# Nanobody variants against a DsrE family protein

The target is a bacterial DsrE family protein.

Target sequence: MSEFLNSNEPDDLYVLWTSSDREVALKMVFMYTANSKLKGWWKDVNLIVWGPSAKLLTEDPELQEYIARMKHTGVNVVACKACADSYGVTSKLEGLGIEVKYMGQPLTELLKAGKTLITF

Starting nanobody, numbered sequentially along the chain: EVQLVESGGGLVQPGRSLTLSCAASGFTVSDYAMGWYRQAPGKQRELVAAILLRGDIYADSVKGRFTISRDNAKNSIYLQMNSLRPEDTALYYCARLGDFFDGFPDVWGQGTQVTVSS

Predicted starting complex, target first:
């Protein structure tokens, strides 16, 4: 089981989900993230919940169900603690089974390592 | 017609092993993510293990004890269950995970009972 910081294989995808737009979440973030894992396009698939997306996720049961599905298919899901604390949603995200941790340094390290990152 | 047929369930003593089989017809198992689920009386159906197009995943409660596998020649998947515990007693279902945004899983077998008596 890979930790987020230790996923430096060349076949790793990182999806940074920031937008609070529900259609972006469904039609872009979830569609690409889930298919990337299910279709085998990427070996490890990582979803980073950072920004207003954290608030959207805690308010929307359908998005929460999709996150649970993605976790069941092996997508690693993590949320930024600074953002979650700022919105007051840390406990809710943890209750959804999402690891909440400080992401500034981990994001910097994956970028400097040349990992594949796409932002929505 | 798409079908999944489970077999291999039974009554076993704690600590013993059992292998479940799931034969698929109407589709090719290697084209889909497939999974084993279980449902104990009075509880919701839960994922036990899934075999994806790349890699596999396991529920924490079964890691190190259960192994999912695929045999493309037989169009089948298997669940090897070692070190069985009474808590593993459940009706075990084979499932095709299908398209993420449609019914998920989208095909279920009828289930095979596993009973671990202490």
């Amino acid at each position: 089981m890979s930790e987020f910081l230790n996923s430096n294989e060349p076949d790793d995808l990182y999806v940074l989900w920031t937008s609070s737009d529900r259609e972006v979440a469904l039609k872009m973030v979830f569609m690409y993230t889930a298919n990337s894992k299910l279709k085998g396009w990427w070996k490890d698939v990582n979803l980073i919940v950072w920004g207003p997306s954290a608030k959207l996720l805690t308010e929307d049961p359908e998005l929460q169900e999709y996150i649970a599905r993605m976790k069941h298919t092996g997508v690693n899901v993590v949320a930024c603690k600074a953002c979650a604390d700022s919105y007051g949603v840390t406990s809710k995200l943890e209750g959804l089974g999402i690891e909440v941790k400080y992401m500034g340094q981990p994001l910097t390290e994956l970028l400097k390592a040349g990992k594949t990152l796409i932002t929505f | 017609e798409v079908q999944l047929v489970e077999s291999g369930g039974g009554l076993v003593q704690p600590g013993r092993s059992l292998t479940l089989s799931c034969a698929a017809s109407g589709f090719t198992v290697s084209d889909y993510a497939m999974g084993w689920y279980r449902q104990a009386p009075g509880k919701q159906r839960e994922l036990v293990a899934a075999i994806l197009l790349r890699g596999d995943i396991y529920a924490d409660s079964v890691k190190g004890r259960f192994t999912i596998s695929r045999d493309n020649a037989k169009n089948s998947i298997y669940l090897q269950m070692n070190s069985l515990r009474p808590e593993d007693t459940a009706l075990y279902y084979c499932a095709r995970l299908g398209d993420f945004f449609d019914g998920f899983p989208d095909v279920w077998g009828q289930g095979t009972q596993v009973t671990v008596s202490s």

All structures and outcomes are computed rather than measured, each effect coming from a comparison of how predicted interfaces score.

## The CDR3 phenylalanines and CDR2

Variant 1 carries L53P, I57V and F104A, and is far inferior by the score to the starting design, which serves as the reference. In the reference, CDR2 residues L53 and I57 rest on target K39 and T73, while F104 in CDR3 lies against target L38, R69 and T73. The variant cannot be placed reliably on the target. Alanine removes the ring and proline constrains the backbone, either of which could be costly.

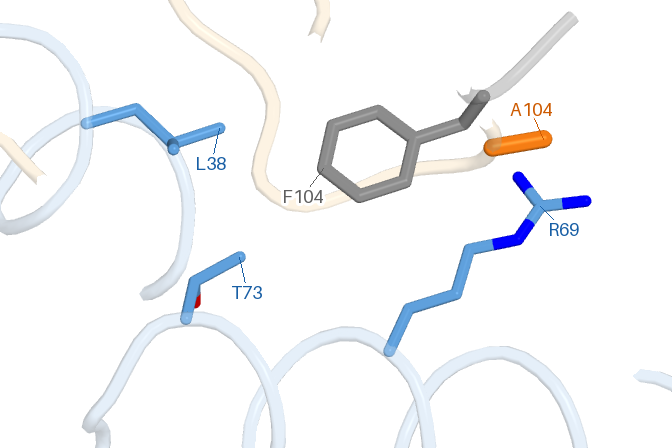
F104A is overlaid on the reference pose, with the old side chain gray, the new one orange, and target L38, R69 and T73 blue. These views use one predicted model apiece and draw its polar contacts as dashes; some don't hold up in repeat predictions, and the text doesn't count them.

With L53H, F100S and F104G, variant 2 has greatly reduced predicted binding. Binder F100 ordinarily nestles among the target's helical residues A34, L38, Y66, R69 and M70, its backbone hydrogen-bonded to R69. No dependable pose emerges after the swaps, plausibly because serine and glycine cannot cover the nonpolar surface that the rings bury.

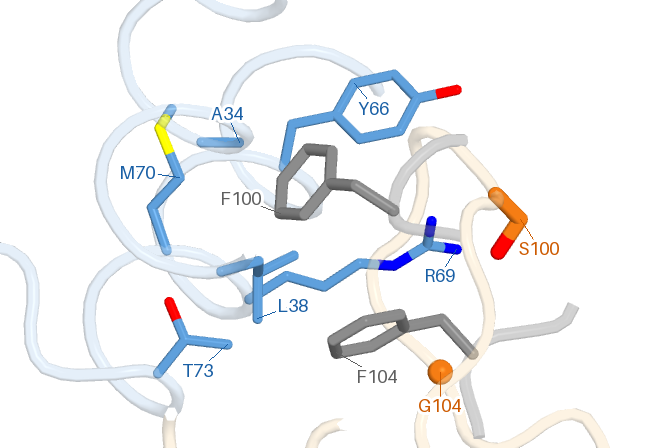
F100S and F104G are overlaid on the reference pose beside target A34, L38, Y66, R69, M70 and T73.

Variant 3 makes the single swap F104L and is far inferior by the score. Leucine is still hydrophobic, yet the complex becomes uncertain. The patch formed by target L38, R69 and T73 seems to need the size or flat face of phenylalanine, which can lie along both aliphatic groups and an arginine side chain.

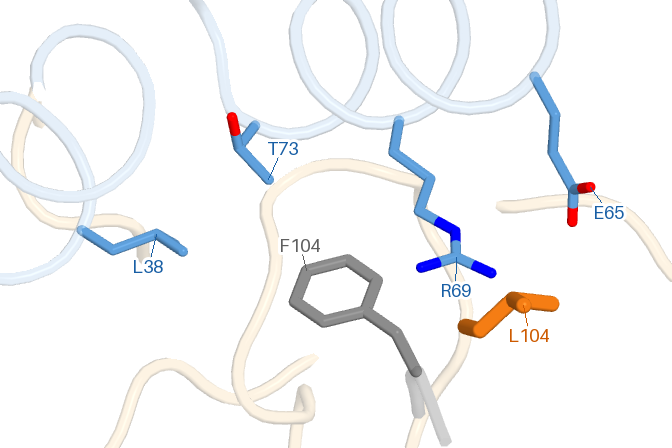
F104L is shown on the reference pose with target L38, E65, R69 and T73.

L52D, I57F and F104Y greatly reduce predicted binding in variant 4. Aspartate puts a charge where binder L52 leans on target K37, phenylalanine adds bulk beside target T73, and tyrosine adds a hydroxyl to the ring at 104. Without a trustworthy pose these effects cannot be separated, but retaining an aromatic ring at 104 is not sufficient here.

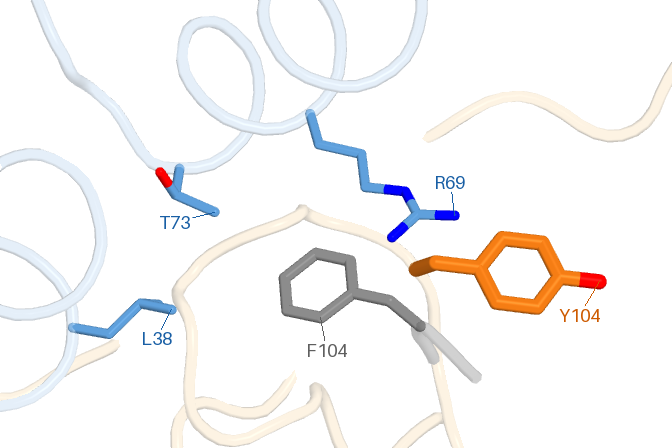
F104Y is shown on the reference pose with target L38, R69 and T73.

Variant 5, with L53W, F100W and F101W, is far inferior by the score. In the reference, binder F101 meets target F30, M31 and Y66, next to the surface occupied by binder F100. Tryptophan suits such hydrophobic surroundings in principle, but may be too large at one or more of these sites. The variant's placement is too uncertain to show which.

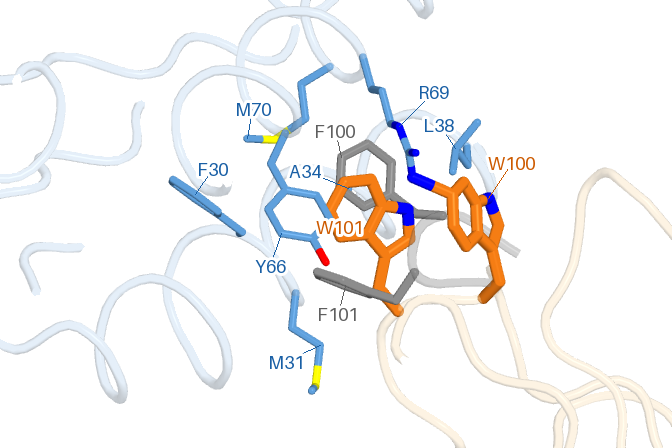
F100W and F101W appear with target F30, M31, A34, L38, Y66, R69 and M70.

Variant 6 combines the CDR3 swaps F101G, D102S and D106Q, and predicted binding is sharply reduced. Glycine removes the ring facing target F30, M31 and Y66, whereas binder D102 only grazes target R69 and binder D106 has no consistent partner. The loop also loses negative charge. No convincing pose remains, and the loss cannot be assigned to any one swap.

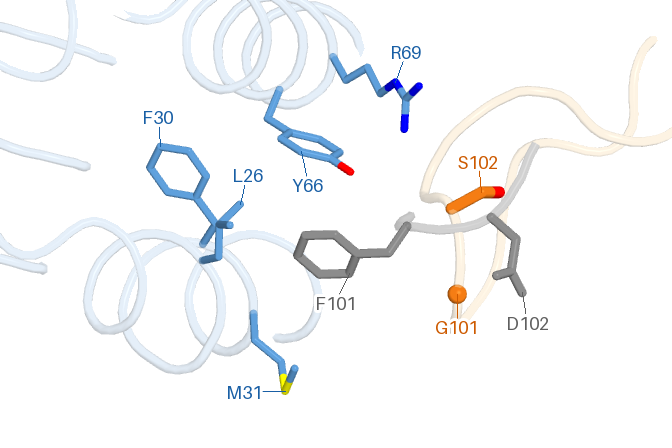
F101G and D102S are overlaid on the reference pose near target L26, F30, M31, Y66 and R69.

L52V, L53V and D102S make variant 7 far inferior by the score, with no well-defined complex. Valine is shorter than leucine and branches nearer the backbone, so it may not reach target K37 and K39. D102S is shared with the preceding variant and could also contribute, despite the aspartate's marginal contact.

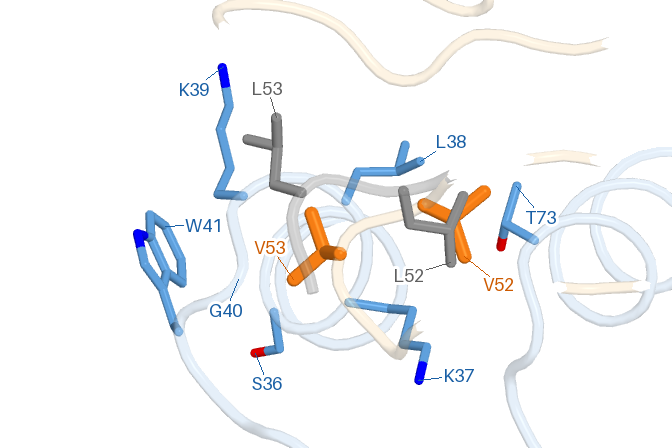
L52V and L53V are overlaid on the reference pose near target K37, L38, K39 and G40.

In variant 8, R54W, I57P and F104T greatly reduce predicted binding. Binder R54 normally forms a salt bridge with target D11 and lies against target loop residues G40 and K43. Tryptophan cannot supply that charge, proline restricts CDR2, and threonine removes the ring at 104. The pose is unresolved, and variant 3 suggests that losing the ring could be enough.

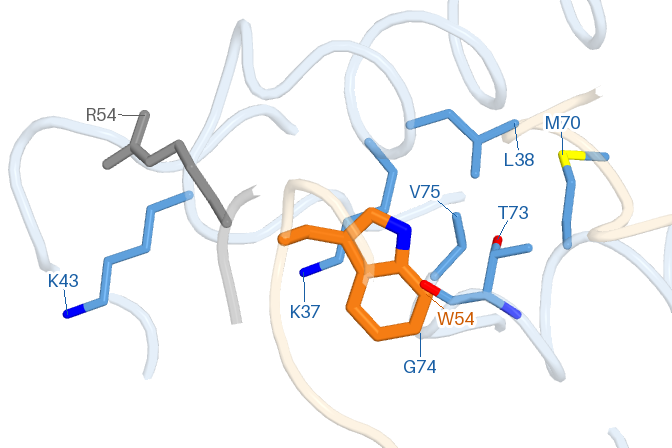
R54W is shown on the reference pose with target residues including K37, L38, K43 and T73.

## The tip of CDR3 and the surface around target N35 and K39

Variant 9 carries I57V, D99E and F101G, and is superior by the score. Binder E99 forms a salt bridge with target K39, where D99 had no stable contact. Binder G101 only brushes target M31, and V57 retains a light touch around target T73.

Binder F100 also shifts onto target F30 and M31, formerly covered by F101, and its backbone hydrogen bond moves from target R69 to N35. The new charge pair and the relocated ring may act together, since F101G also occurs in the much poorer variant 6. All three swaps pass into the new reference.

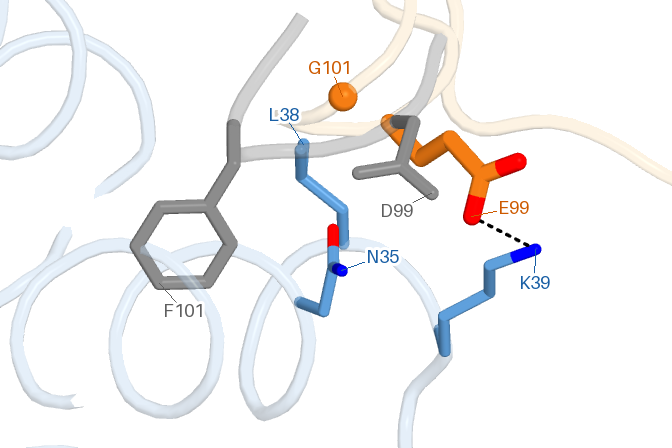
F101G and D99E appear with target N35, L38 and K39, the old binder overlaid on the new pose.

With L52I, L53F and F100H, variant 10 is far inferior by the score to this reference. Binder F100 now occupies a hydrophobic site lined by target L26, F30, M31, A34 and Y66. The smaller, more polar histidine probably suits it poorly, although the lack of a reliable pose leaves the share of the CDR2 swaps unknown.

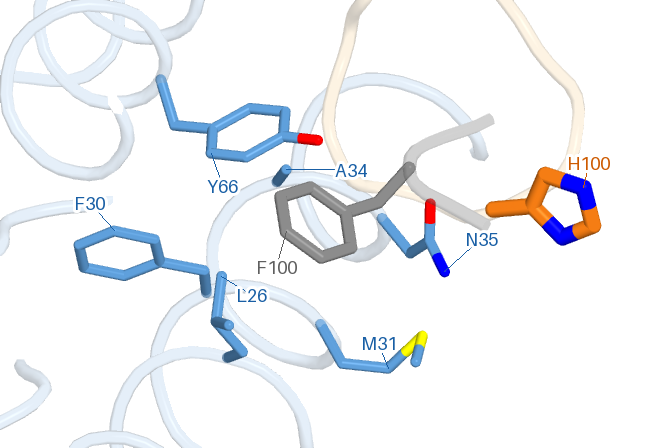
F100H is overlaid on the reference pose among target L26, F30, M31, A34, N35 and Y66.

Variant 11 introduces L52R, L53G and F100S, and predicted binding is greatly reduced. Serine would leave the same hydrophobic site largely empty, glycine removes the side chain touching target K39, and arginine brings positive charge toward target K37. Any of these could explain why the nanobody finds no clear position.

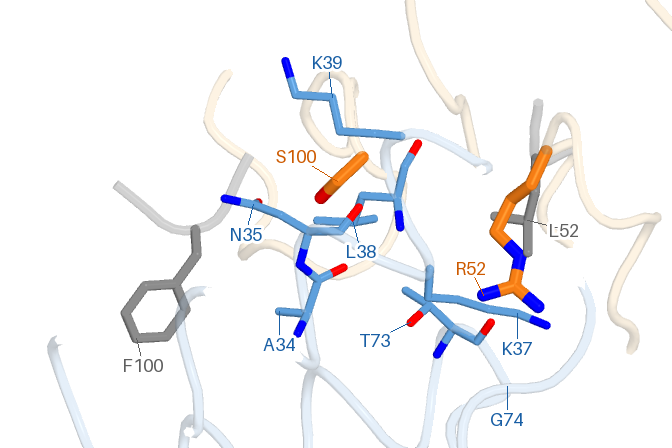
F100S and L52R are shown on the reference pose near target A34, N35, K37, L38 and K39.

R54K, E99D and F104D leave variant 12 far inferior by the score and without a credible pose. The first two swaps preserve charge but shorten the side chains that pair with target D11 and K39. The third is more drastic, replacing the ring against target L38, R69 and T73 with a small carboxylate. Given variant 3, it is the likeliest cause.

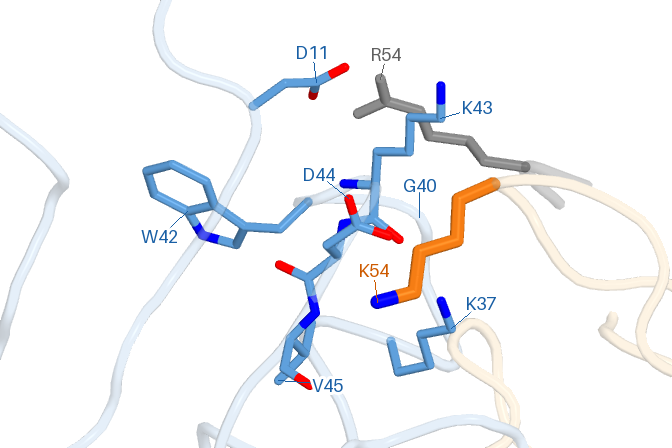
R54K is shown on the reference pose near target D11, G40, W42 and K43.

Variant 13 alters CDR2 through L52Q, L53W and R54D, which sharply reduce predicted binding. In the reference, binder R54 pairs with target D11 and hydrogen-bonds to the backbone of target G40. Aspartate would face D11 with a like charge, so repulsion is plausible, as is disturbed packing on target K37 and K39. The new contacts cannot be established.

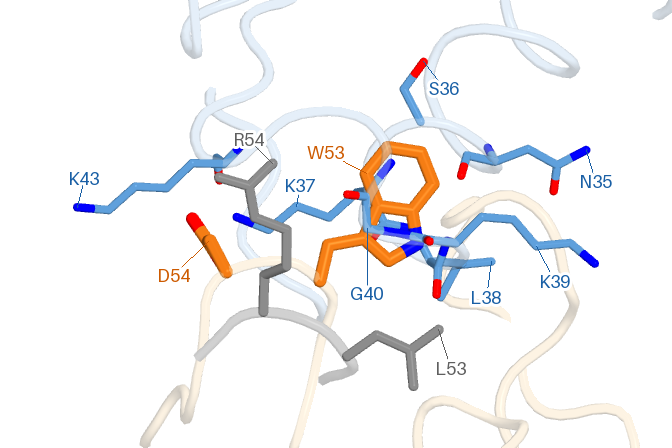
R54D and L53W are overlaid on the reference pose near target K37, L38, K39, G40 and K43.

Variant 14, bearing A33W, R54Q and F100R, is far inferior by the score. A33 in CDR1 just reaches target L38, and tryptophan may crowd that spot. Glutamine gives up the salt bridge to target D11, while arginine at 100 puts a charge into a hydrophobic site. No firm pose is available to distinguish these possibilities.

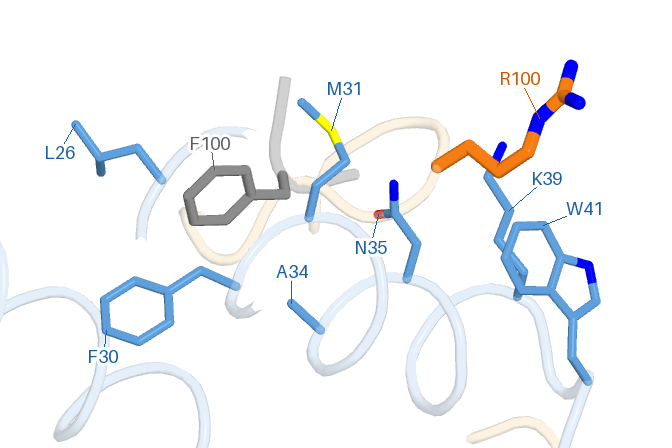
F100R is overlaid on the reference pose near target L26, F30, M31, A34 and N35.

E99Q alone greatly reduces predicted binding in variant 15. Glutamine is nearly the same size as glutamate but cannot form the salt bridge with target K39, and the complex loses its defined arrangement. So large an effect from so small a change suggests that the negative charge is what matters at this position.

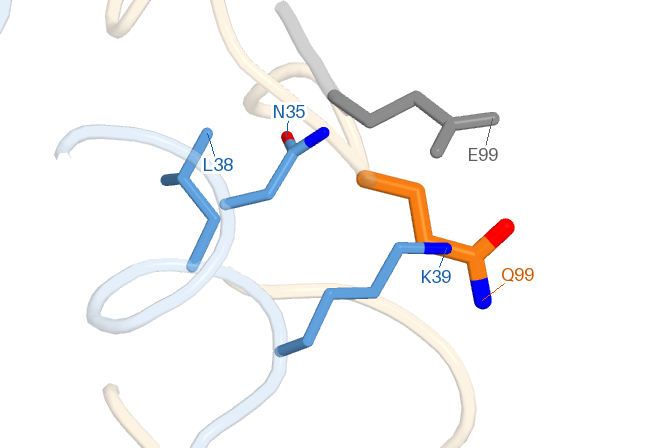
E99Q is shown on the reference pose with target N35, L38 and K39.

Variant 16 makes the single swap G101Q and is superior by the score. Where glycine merely skims target M31, glutamine hydrogen-bonds to target N35, while binder F104 gains contact with target A34 and loses it with T73. Amides can both donate and accept hydrogen bonds, making the glutamine–asparagine pairing a likely source of the gain. This variant becomes the reference.

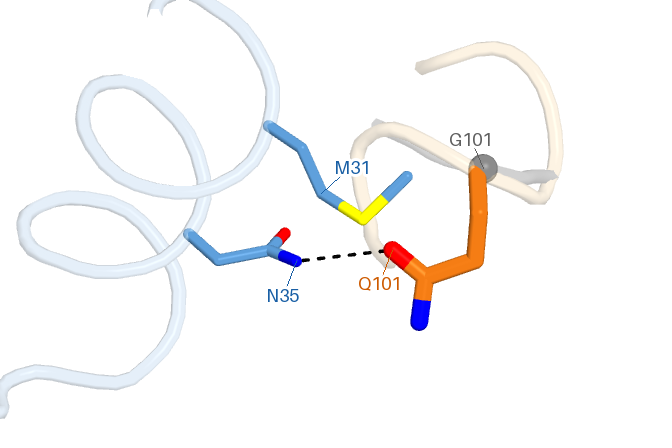
G101Q appears with target M31 and N35.

## The charged contacts at target D11 and K39

In variant 17, R54Q reduces predicted binding. Glutamine hydrogen-bonds to the backbone of target G40 and still rests on target K43, and binder V57 settles against target T73, but the salt bridge to target D11 is gone. Neutral contacts apparently do not compensate for the charge pair, and the reference keeps R54.

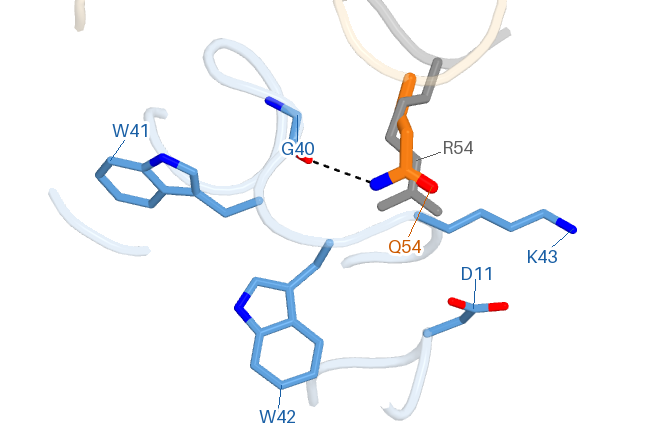
R54Q appears with target D11, G40, W41, W42 and K43.

Variant 18 combines L53F, D56T and E99D, and predicted binding is improved. Binder F53 spreads across target L38, K39 and G40, where leucine met only K39. Binder D99 keeps the salt bridge to K39, and position 56 has no lasting target contact before or after. Binder V57 and F104 gain packing against target T73, as does Q101 against target M31, although F104 loses a backbone hydrogen bond to target R69.

The broader coverage by F53 is a plausible explanation, but no swap is isolated. L53F and E99D also occur in variants 10 and 12, which points to the accompanying swaps or the different background in those losses. All three swaps enter the reference.

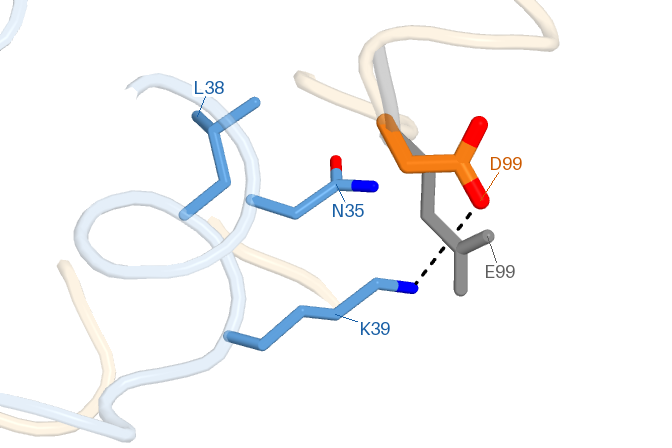
E99D appears with target N35, L38 and K39.

With F53E, D99W and Q101H, variant 19 is far inferior by the score. Glutamate replaces the ring lying over target L38, K39 and G40, tryptophan removes the charge paired with K39, and histidine may not reproduce the hydrogen bond to target N35. The pose is indeterminate, but the outcome agrees with variant 15 on the value of an acid at 99.

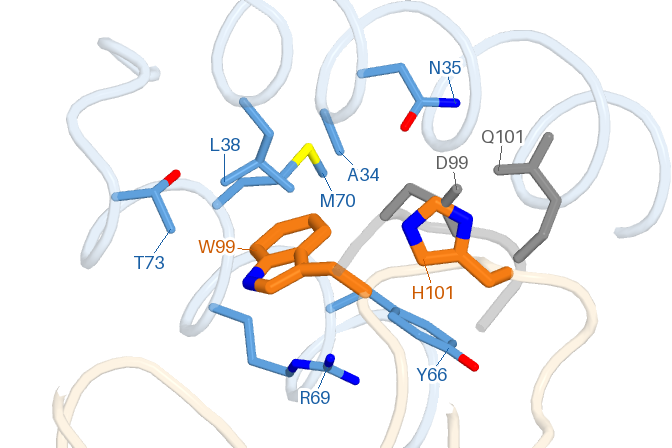
D99W and Q101H appear with target A34, N35, L38, Y66, R69, M70 and T73.

## The interface as a whole

Variant 18 is the best design overall and is far superior by the score to the start, with moderate confidence in its predicted interface. It differs from the start by L53F, D56T, I57V and F101Q, position 99 having returned to aspartate.

Final sequence: EVQLVESGGGLVQPGRSLTLSCAASGFTVSDYAMGWYRQAPGKQRELVAAILFRGTVYADSVKGRFTISRDNAKNSIYLQMNSLRPEDTALYYCARLGDFQDGFPDVWGQGTQVTVSS

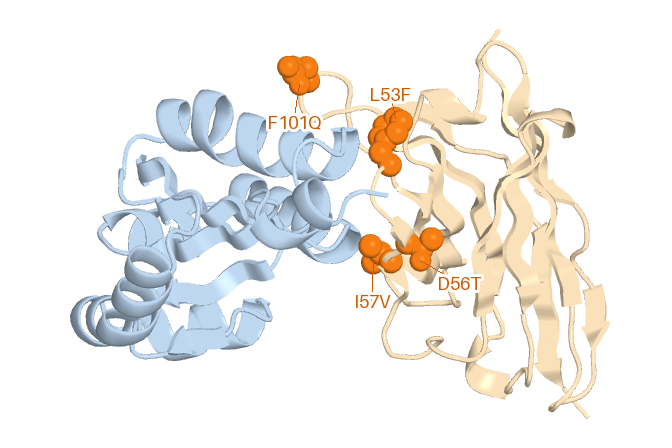
The final complex is shown with the target pale blue, the binder pale orange, and side chains that differ from the start as orange spheres.

The predictions favor a binder that sets phenylalanines against the target's helices. Binder F100 fills the site formed by target L26, F30, M31, A34 and Y66, and binder F104 covers target A34, L38, R69, M70 and T73. Every variant replacing either ring fares much worse, although only position 104 is tested alone.

Around this core, they favor complementary charges, with arginine at binder position 54 for target D11, and aspartate or glutamate at 99 for target K39. Glutamine is preferred to glycine at 101, where it reaches target N35. Hydrophobic side chains complete the modelled interface, with less direct evidence for each: binder F53 over target L38 to G40, L52 on target K37, V57 on target T73 and G74, L97 on target L38, and framework L47 on target H72.

The predictions argue against shrinking or adding polarity to the rings at 100 and 104, and against removing the charge at 54 or 99. Variants that add tryptophan or proline at the interface also score poorly, though always alongside other swaps.